# Tuning a minibinder against a decarboxylase small subunit

The target is the small subunit of 4-hydroxyphenylacetate decarboxylase from Bacillota.

Target sequence: MTNIDLKHNDCRNFIPVDVAKGICRRTEQLIVIDSPVCPNFTALPKCKNCSHFSASETEEFIGTCEAEKSKPWTYSELIAVTCEMYNAAK

Starting binder sequence: GLKKLIKKELDKIKDIIKKSGGDKEKIYNGMTKIGNTIIDHIYSLKDLLDFIRKVLKVVKKNASKKQRLLIHRILTNLLAIHQYANPN

Modelled complex:
Amino acid sequence: MTNIDLKHNDCRNFIPVDVAKGICRRTEQLIVIDSPVCPNFTALPKCKNCSHFSASETEEFIGTCEAEKSKPWTYSELIAVTCEMYNAAK
Amino acid sequence: GLKKLIKKELDKIKDIIKKSGGDKEKIYNGMTKIGNTIIDHIYSLKDLLDFIRKVLKVVKKNASKKQRLLIHRILTNLLAIHQYANPN
């Protein structure tokens, strides 16, 4: 089971510039993806946070989306902001 | 084609893993170049997710736990860039 600490690129306020860095829209500062979270942190909803996500027992960061009949594989960190089927798990 | 490009980029990732050791900056710099190539050539979410899954297999076989977690976070940000650039 993978337990990943939250970092700046997990925040709704993080706007990516390239794969390694982005800009926080609240502070307008350029920051690396691995920067510690700040008091203004708000989590991006991700597939792993969805009630329909079923984690693979053998592949890290991989699971299936049970909201669709084909149960397609998905990446746990896929951003779910635009997903109409997203339902937050507890 | 796309398969040949992906194989070339996966080989580069193996090389980055081998040469970087515990140096985060080398991982960042090497993966940024790969990310730029992927952004320029992969437009569909399906193809990007397929690439990400292949990278995850490479890092599982070749990378330390620290390298794996860092590359995972880089892949997450690559995916975010794609999703912001291609919202439809």

All structures and binding effects here are computed predictions, not experimental measurements.

## The binder's helices

Should the binder edits T76→V + L78→K go into an affinity-maturation round? They are optional, since predicted binding is about the same. In helix 4, valine gives up threonine's hydrogen bond to target Y75 but rests against both Y75 and E77. Lysine touches target V19 as leucine does, plausibly through its carbon chain. The starting design remains the current lead.

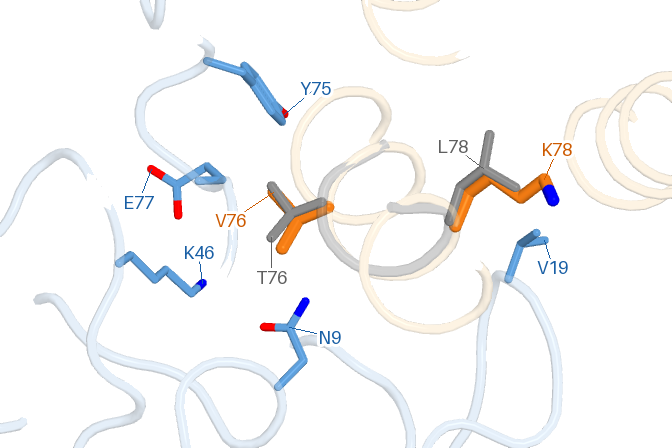
T76→V + L78→K near target V19, Y75 and E77, with old side chains gray, new ones orange and target residues blue. These views use one predicted model apiece and draw its polar contacts as dashes; only those that persist from model to model count as bonds in the text.

Does R68→K + N77→D give better predicted affinity than the current lead has? No, about equal, so neither edit is kept. Lysine preserves the salt bridge to target E60. Aspartate loses asparagine's hydrogen bonds to the backbone of target D18 and V19 and brings a negative charge near D18. Its new contact with target F14 may partly compensate.

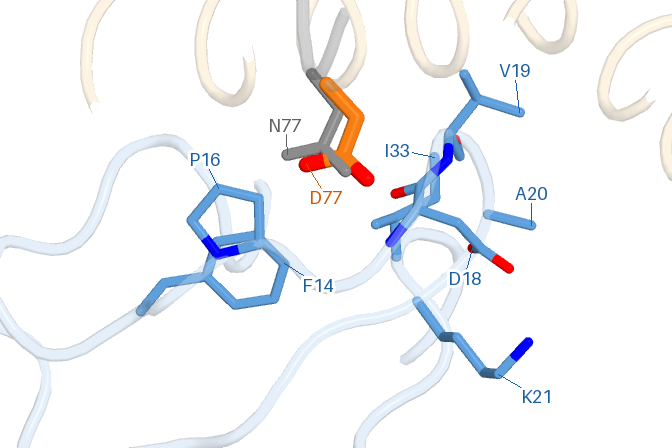
N77→D among target F14, D18, V19 and I33.

Does modelled binding survive K24→L + L49→F intact? No, it weakens, and the lead stands. In helix 3, phenylalanine extends leucine's contact with target W73 to Y75 and L78. In helix 2, however, L24 cannot replace lysine's salt bridge to target D34, and binder R73 also loses its hydrogen bond to target N9. These polar losses may outweigh the extra packing.

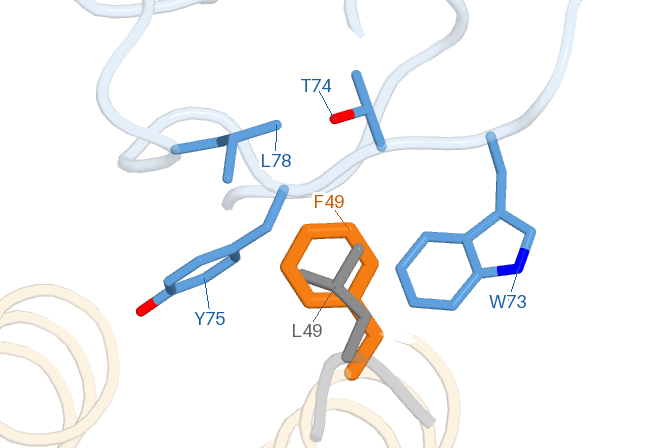
L49→F beside target W73, Y75 and L78.

What is the verdict on H72→N + L78→V? The pair is predicted to be beneficial and becomes the current lead. Asparagine keeps histidine's hydrogen bonds to target Y75 and its contact with F61, while letting go of E77. Valine still meets target V19. Binder T32, L49 and L69 gain contacts, so the smaller side chains may let the helices settle differently.

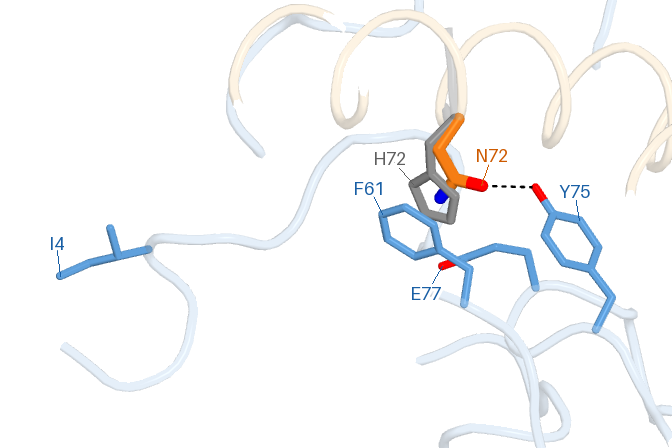
H72→N beside target F61, Y75 and E77.

## Around target P16, V19 and I33

Should I52→V + I74→P + I81→V + A85→R go forward? Yes, together they seem to boost predicted binding, and they make the new lead. V52 keeps the contact with target Y75. P74 sits against target I33, which isoleucine only grazes in the previous lead, while V81 retains just D18 among its target neighbours. R85 reaches the backbone of target V17 with a hydrogen bond that alanine's side chain cannot make. Binder N36 also gains one to the backbone of target V19. No single edit can claim the credit.

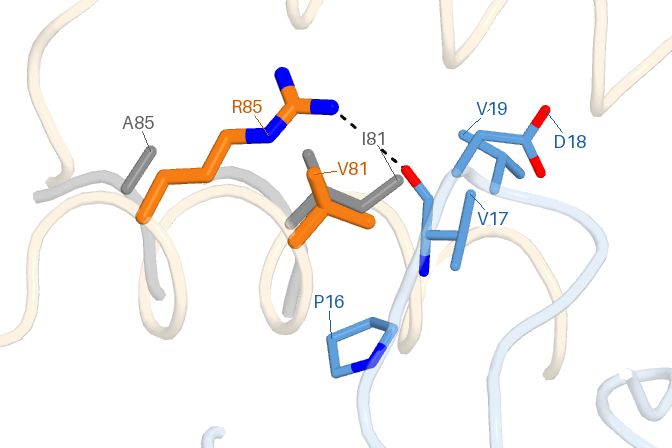
I81→V + A85→R along target P16, V17, D18 and V19.

Does K60→S + L69→F + L75→W + Q83→V improve on the lead's predicted affinity? No, it is far poorer, and the set is dropped. Binder K60, L69 and L75 lie at the fringe, touching or skimming target T58, M1 and Y75 respectively, and none of their replacements holds a contact. Valine still touches target I79 but cannot make glutamine's hydrogen bond to its backbone. Bigger rings evidently do not guarantee more packing.

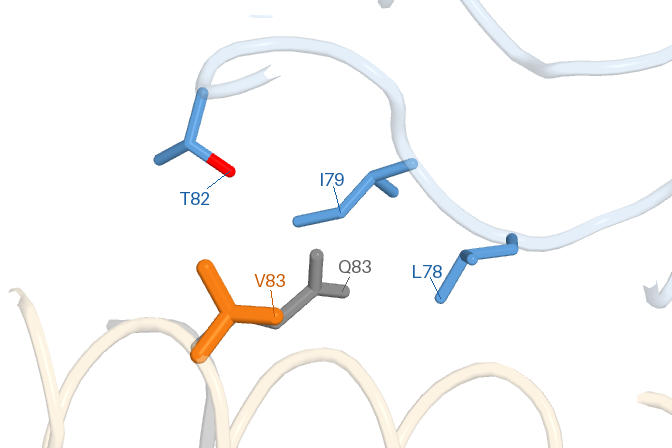
Q83→V near target L78, I79 and T82.

Does computed binding come through R68→K + V81→P intact? No, it weakens sharply, so the lead is unchanged. This time lysine loses the salt bridge to target E60, and proline loses valine's contact with target D18. Proline lacks a backbone NH and may disturb this turn of helix 4. Since K68 is tolerated in an earlier design, suspicion leans toward P81, though it is not tested alone.

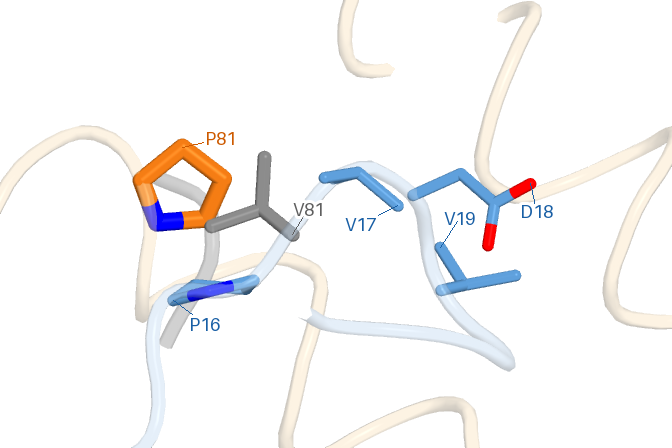
V81→P beside target P16, V17, D18 and V19.

And the verdict on R73→Y + Y84→L? Strongly detrimental in the prediction, so both are discarded. Arginine forms a salt bridge with target D10 and hydrogen bonds with N9 and the backbone of D5. Tyrosine keeps the packing against target K7, I33 and D34 but none of those polar links, which probably need a long, positive hydrogen-bond donor. Meanwhile, L84 holds target P16 but loses I15.

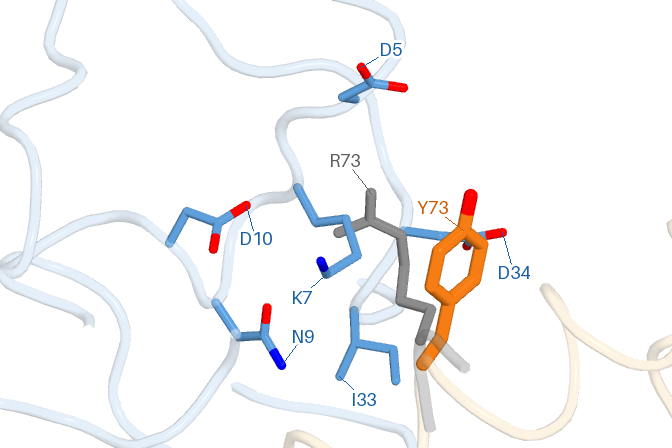
R73→Y among target D5, K7, N9, D10, I33 and D34.

## Helix 4 and the binder's tail

Does L79→F belong in a maturation round? No, it seems to undermine predicted binding severely and is left out. Phenylalanine keeps leucine's contact with target Y75 and adds target L78, while binder R73 slips off target D34. The contacts hardly explain so large a drop. Perhaps the rigid ring fits poorly where leucine can adapt.

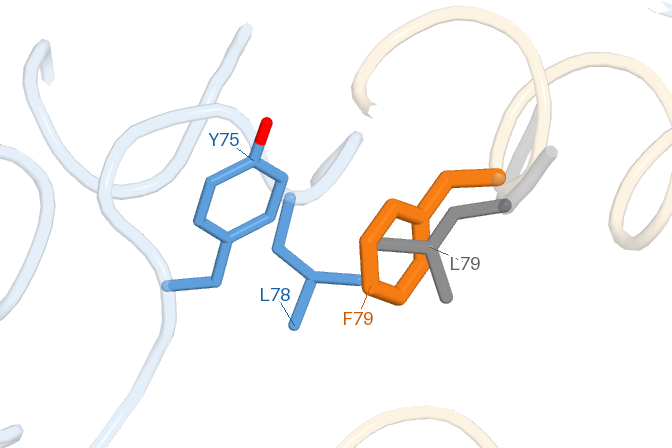
L79→F against target Y75 and L78.

Is predicted affinity better with V52→I + P74→I than in the current lead? No, it is poorer, and V52 and P74 stay. The restored isoleucines touch the same partners, target Y75 and I33, but binder N36 loses its hydrogen bond to the backbone of target V19. The result suggests that at least one of the smaller residues contributes to the earlier gain.

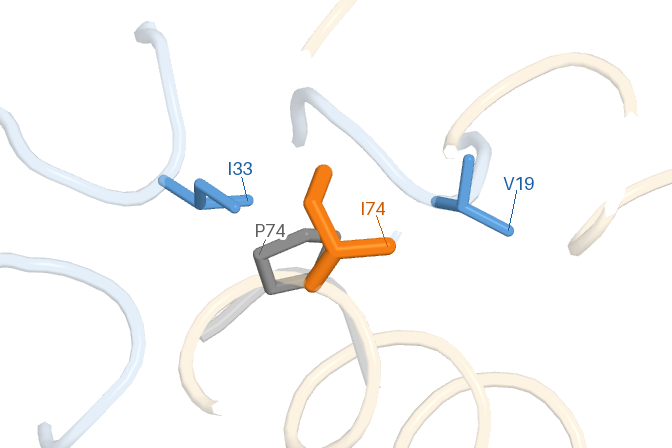
P74→I near target V19 and I33.

Does modelled binding hold up under D50→I + L69→K + P74→V + Y84→I? No, it weakens, and none is adopted. I50 only brushes target W73, which aspartate does not reach. K69 trades contact with target M1 for a glancing one with D5, and V74 sits more loosely on target I33 than proline does. I84, like leucine before it, keeps target P16 but loses I15, suggesting that tyrosine's reach is useful.

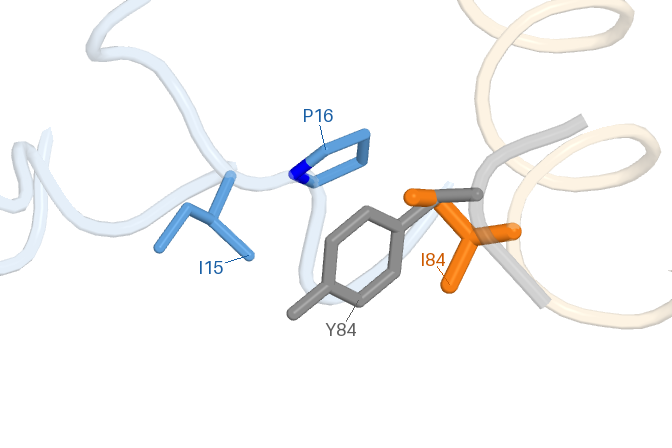
Y84→I beside target I15 and P16.

What is the verdict on P87→R? It is predicted to be beneficial and joins the current lead. In the binder's tail, proline grazes target T82, whereas arginine has no lasting partner. Binder R85 even loses its hydrogen bond to target V17. The contacts do not explain the gain, although added positive charge might suit the target's acidic residues from a distance.

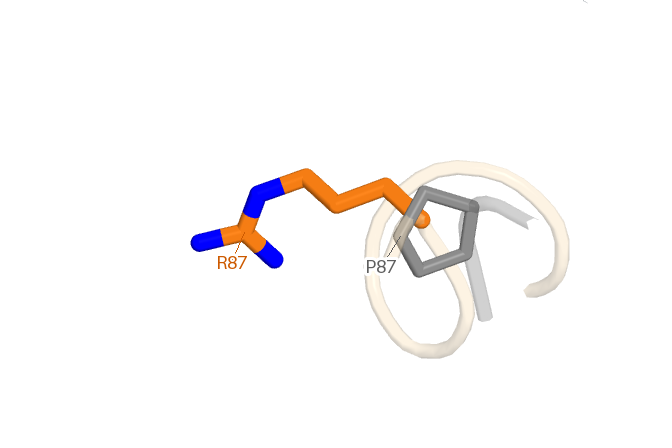
P87→R, with no target residue close enough to be drawn.

## The face around target F61 and Y75

Should N72→H be carried forward? No, on its own it seems to undermine predicted binding. Histidine adds contact with target E77 and keeps a side-chain hydrogen bond to target Y75. However, the backbone hydrogen bonds that binder positions 72 and 76 make with Y75 both disappear. In this setting, the ring may nudge helix 4 out of line.

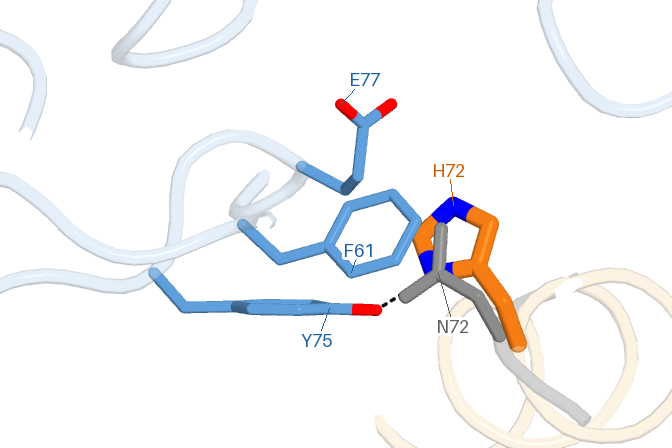
N72→H next to target F61, Y75 and E77.

Does P74→A + A80→V beat the lead's predicted affinity? No, it falls far short, and the lead stands. Valine broadens alanine's contact with target P16 to include F14 and I79, but A74 makes only glancing contact with target I33, and binder N36 loses touch with target V19. Either the lost proline or crowding at position 80 could be responsible.

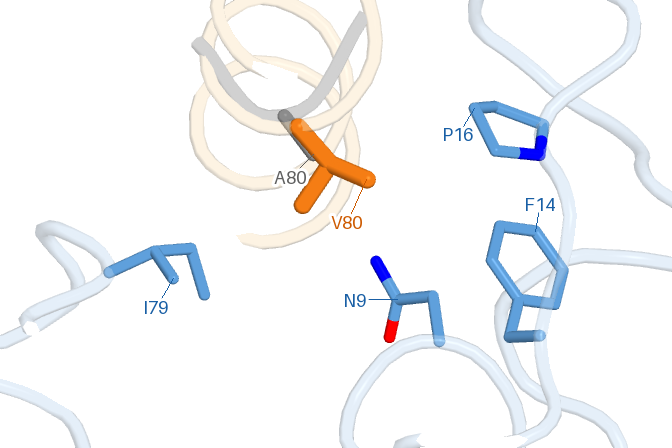
A80→V among target F14, P16 and I79.

Does predicted binding survive R53→K + N72→K? Yes, essentially intact, though without a gain the lead stays. K53 touches target W73 but loses arginine's salt bridge to E59 and its contact with I62. K72 keeps the backbone hydrogen bond to target Y75, loses the side-chain one and approaches the like charge of target K48. New packing by binder T32, T76 and L79 may offset these costs.

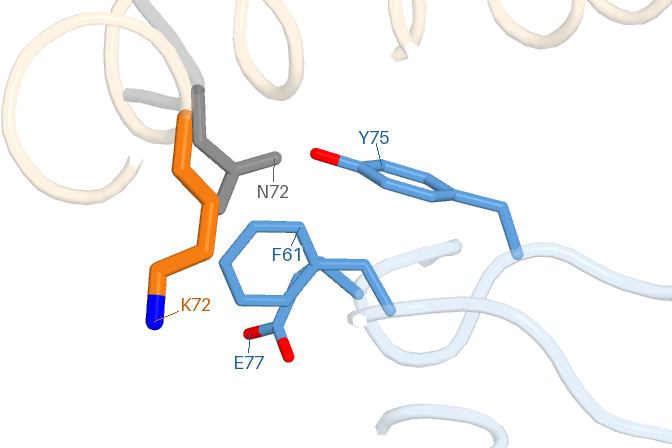
N72→K near target F61, Y75 and E77.

How should we judge N72→H + V78→L? The pair is predicted to be beneficial and becomes the current lead. Histidine now rests against target I4 and F61 and keeps the backbone hydrogen bond to Y75, though not asparagine's side-chain one. Leucine meets target V19 as valine does, and binder K24 and Y28 gain packing in helix 2. Since N72→H alone fares worse, L78 appears to make the difference alongside histidine. This reverses an earlier favorable pair, so the best choice seems to depend on the surrounding sequence.

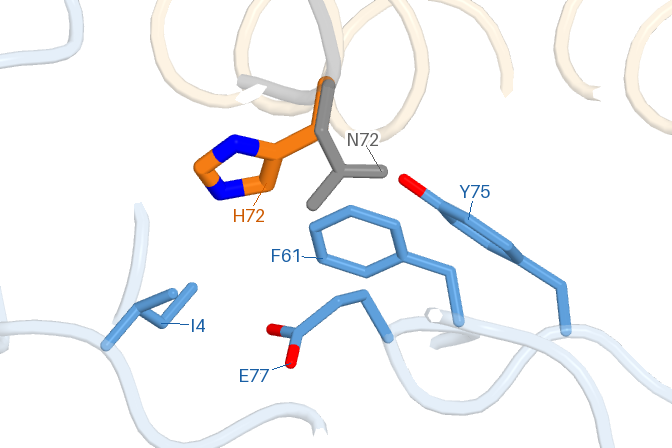
N72→H beside target I4, F61, Y75 and E77.

Should R53→I + R68→W enter the maturation round? No, they seem to undermine predicted binding and stay out. I53 lies against target W73 and T74, and W68 against target F61, but the salt bridges to target E59 and E60 both vanish. Hydrophobic contact appears to be a poor substitute beside this acidic loop.

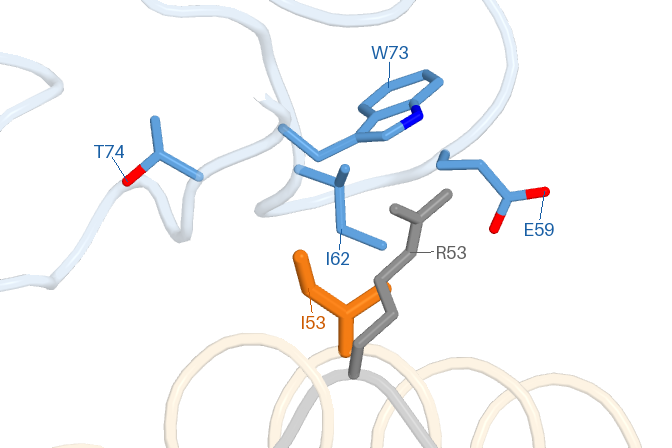
R53→I near target E59, I62, W73 and T74.

Does L49→M + L56→M + K60→I + P74→E offer better predicted affinity than the current lead? No, far poorer, so the set is not kept. The methionines retain the leucines' partners, target W73 and L78 for position 49 and target F61, I62 and Y75 for position 56. I60 loses lysine's hydrogen bond to the backbone of target T58. E74 puts a charge against hydrophobic target V19 and I33, a plausible cost, though the edits cannot be separated.

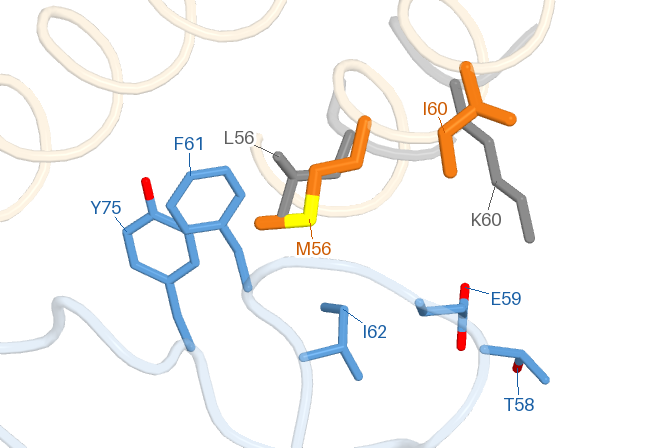
L56→M + K60→I beside target T58, E59, F61, I62 and Y75.

## The whole interface

The best design carries I52→V + I74→P + I81→V + A85→R + P87→R. It is predicted to bind far better than the starting design, with a confidently modelled interface.

Final binder sequence: GLKKLIKKELDKIKDIIKKSGGDKEKIYNGMTKIGNTIIDHIYSLKDLLDFVRKVLKVVKKNASKKQRLLIHRPLTNLLAVHQYRNRN

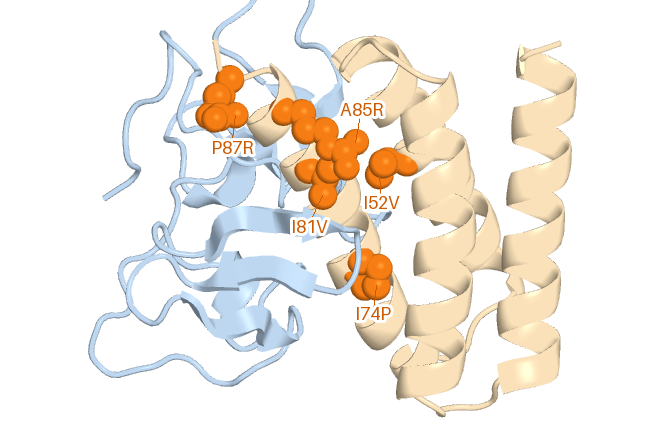
The final complex, with the target pale blue, the binder pale orange and side chains that differ from the start as orange spheres.

The predictions favor moderately sized aliphatic side chains on the target's aromatic face: binder L49, V52, L56 and L79 cover target F61, W73 and Y75. Binder P74 and L78 meet target I33 and V19, supported by Y28, while binder A80, V81 and Y84 line the stretch around target P16. Position 72 takes histidine when paired with L78, and asparagine when paired with V78.

Around this packing, they favor positive side chains facing acidic ones: binder K24 with target D34, R53 with E59, R68 with E60, and R73 with D10 and its polar neighbours. Binder K60, N77 and Q83 supply hydrogen bonds to the target's backbone. Arginine at binder position 87 is also favored, without a clear contact to explain it.

The clearest thing to avoid is phenylalanine at binder position 79. With less certainty, because these edits come in groups, the predictions also discourage replacing P74, placing proline at 81, shortening Y84 and trading salt bridges for hydrophobic bulk.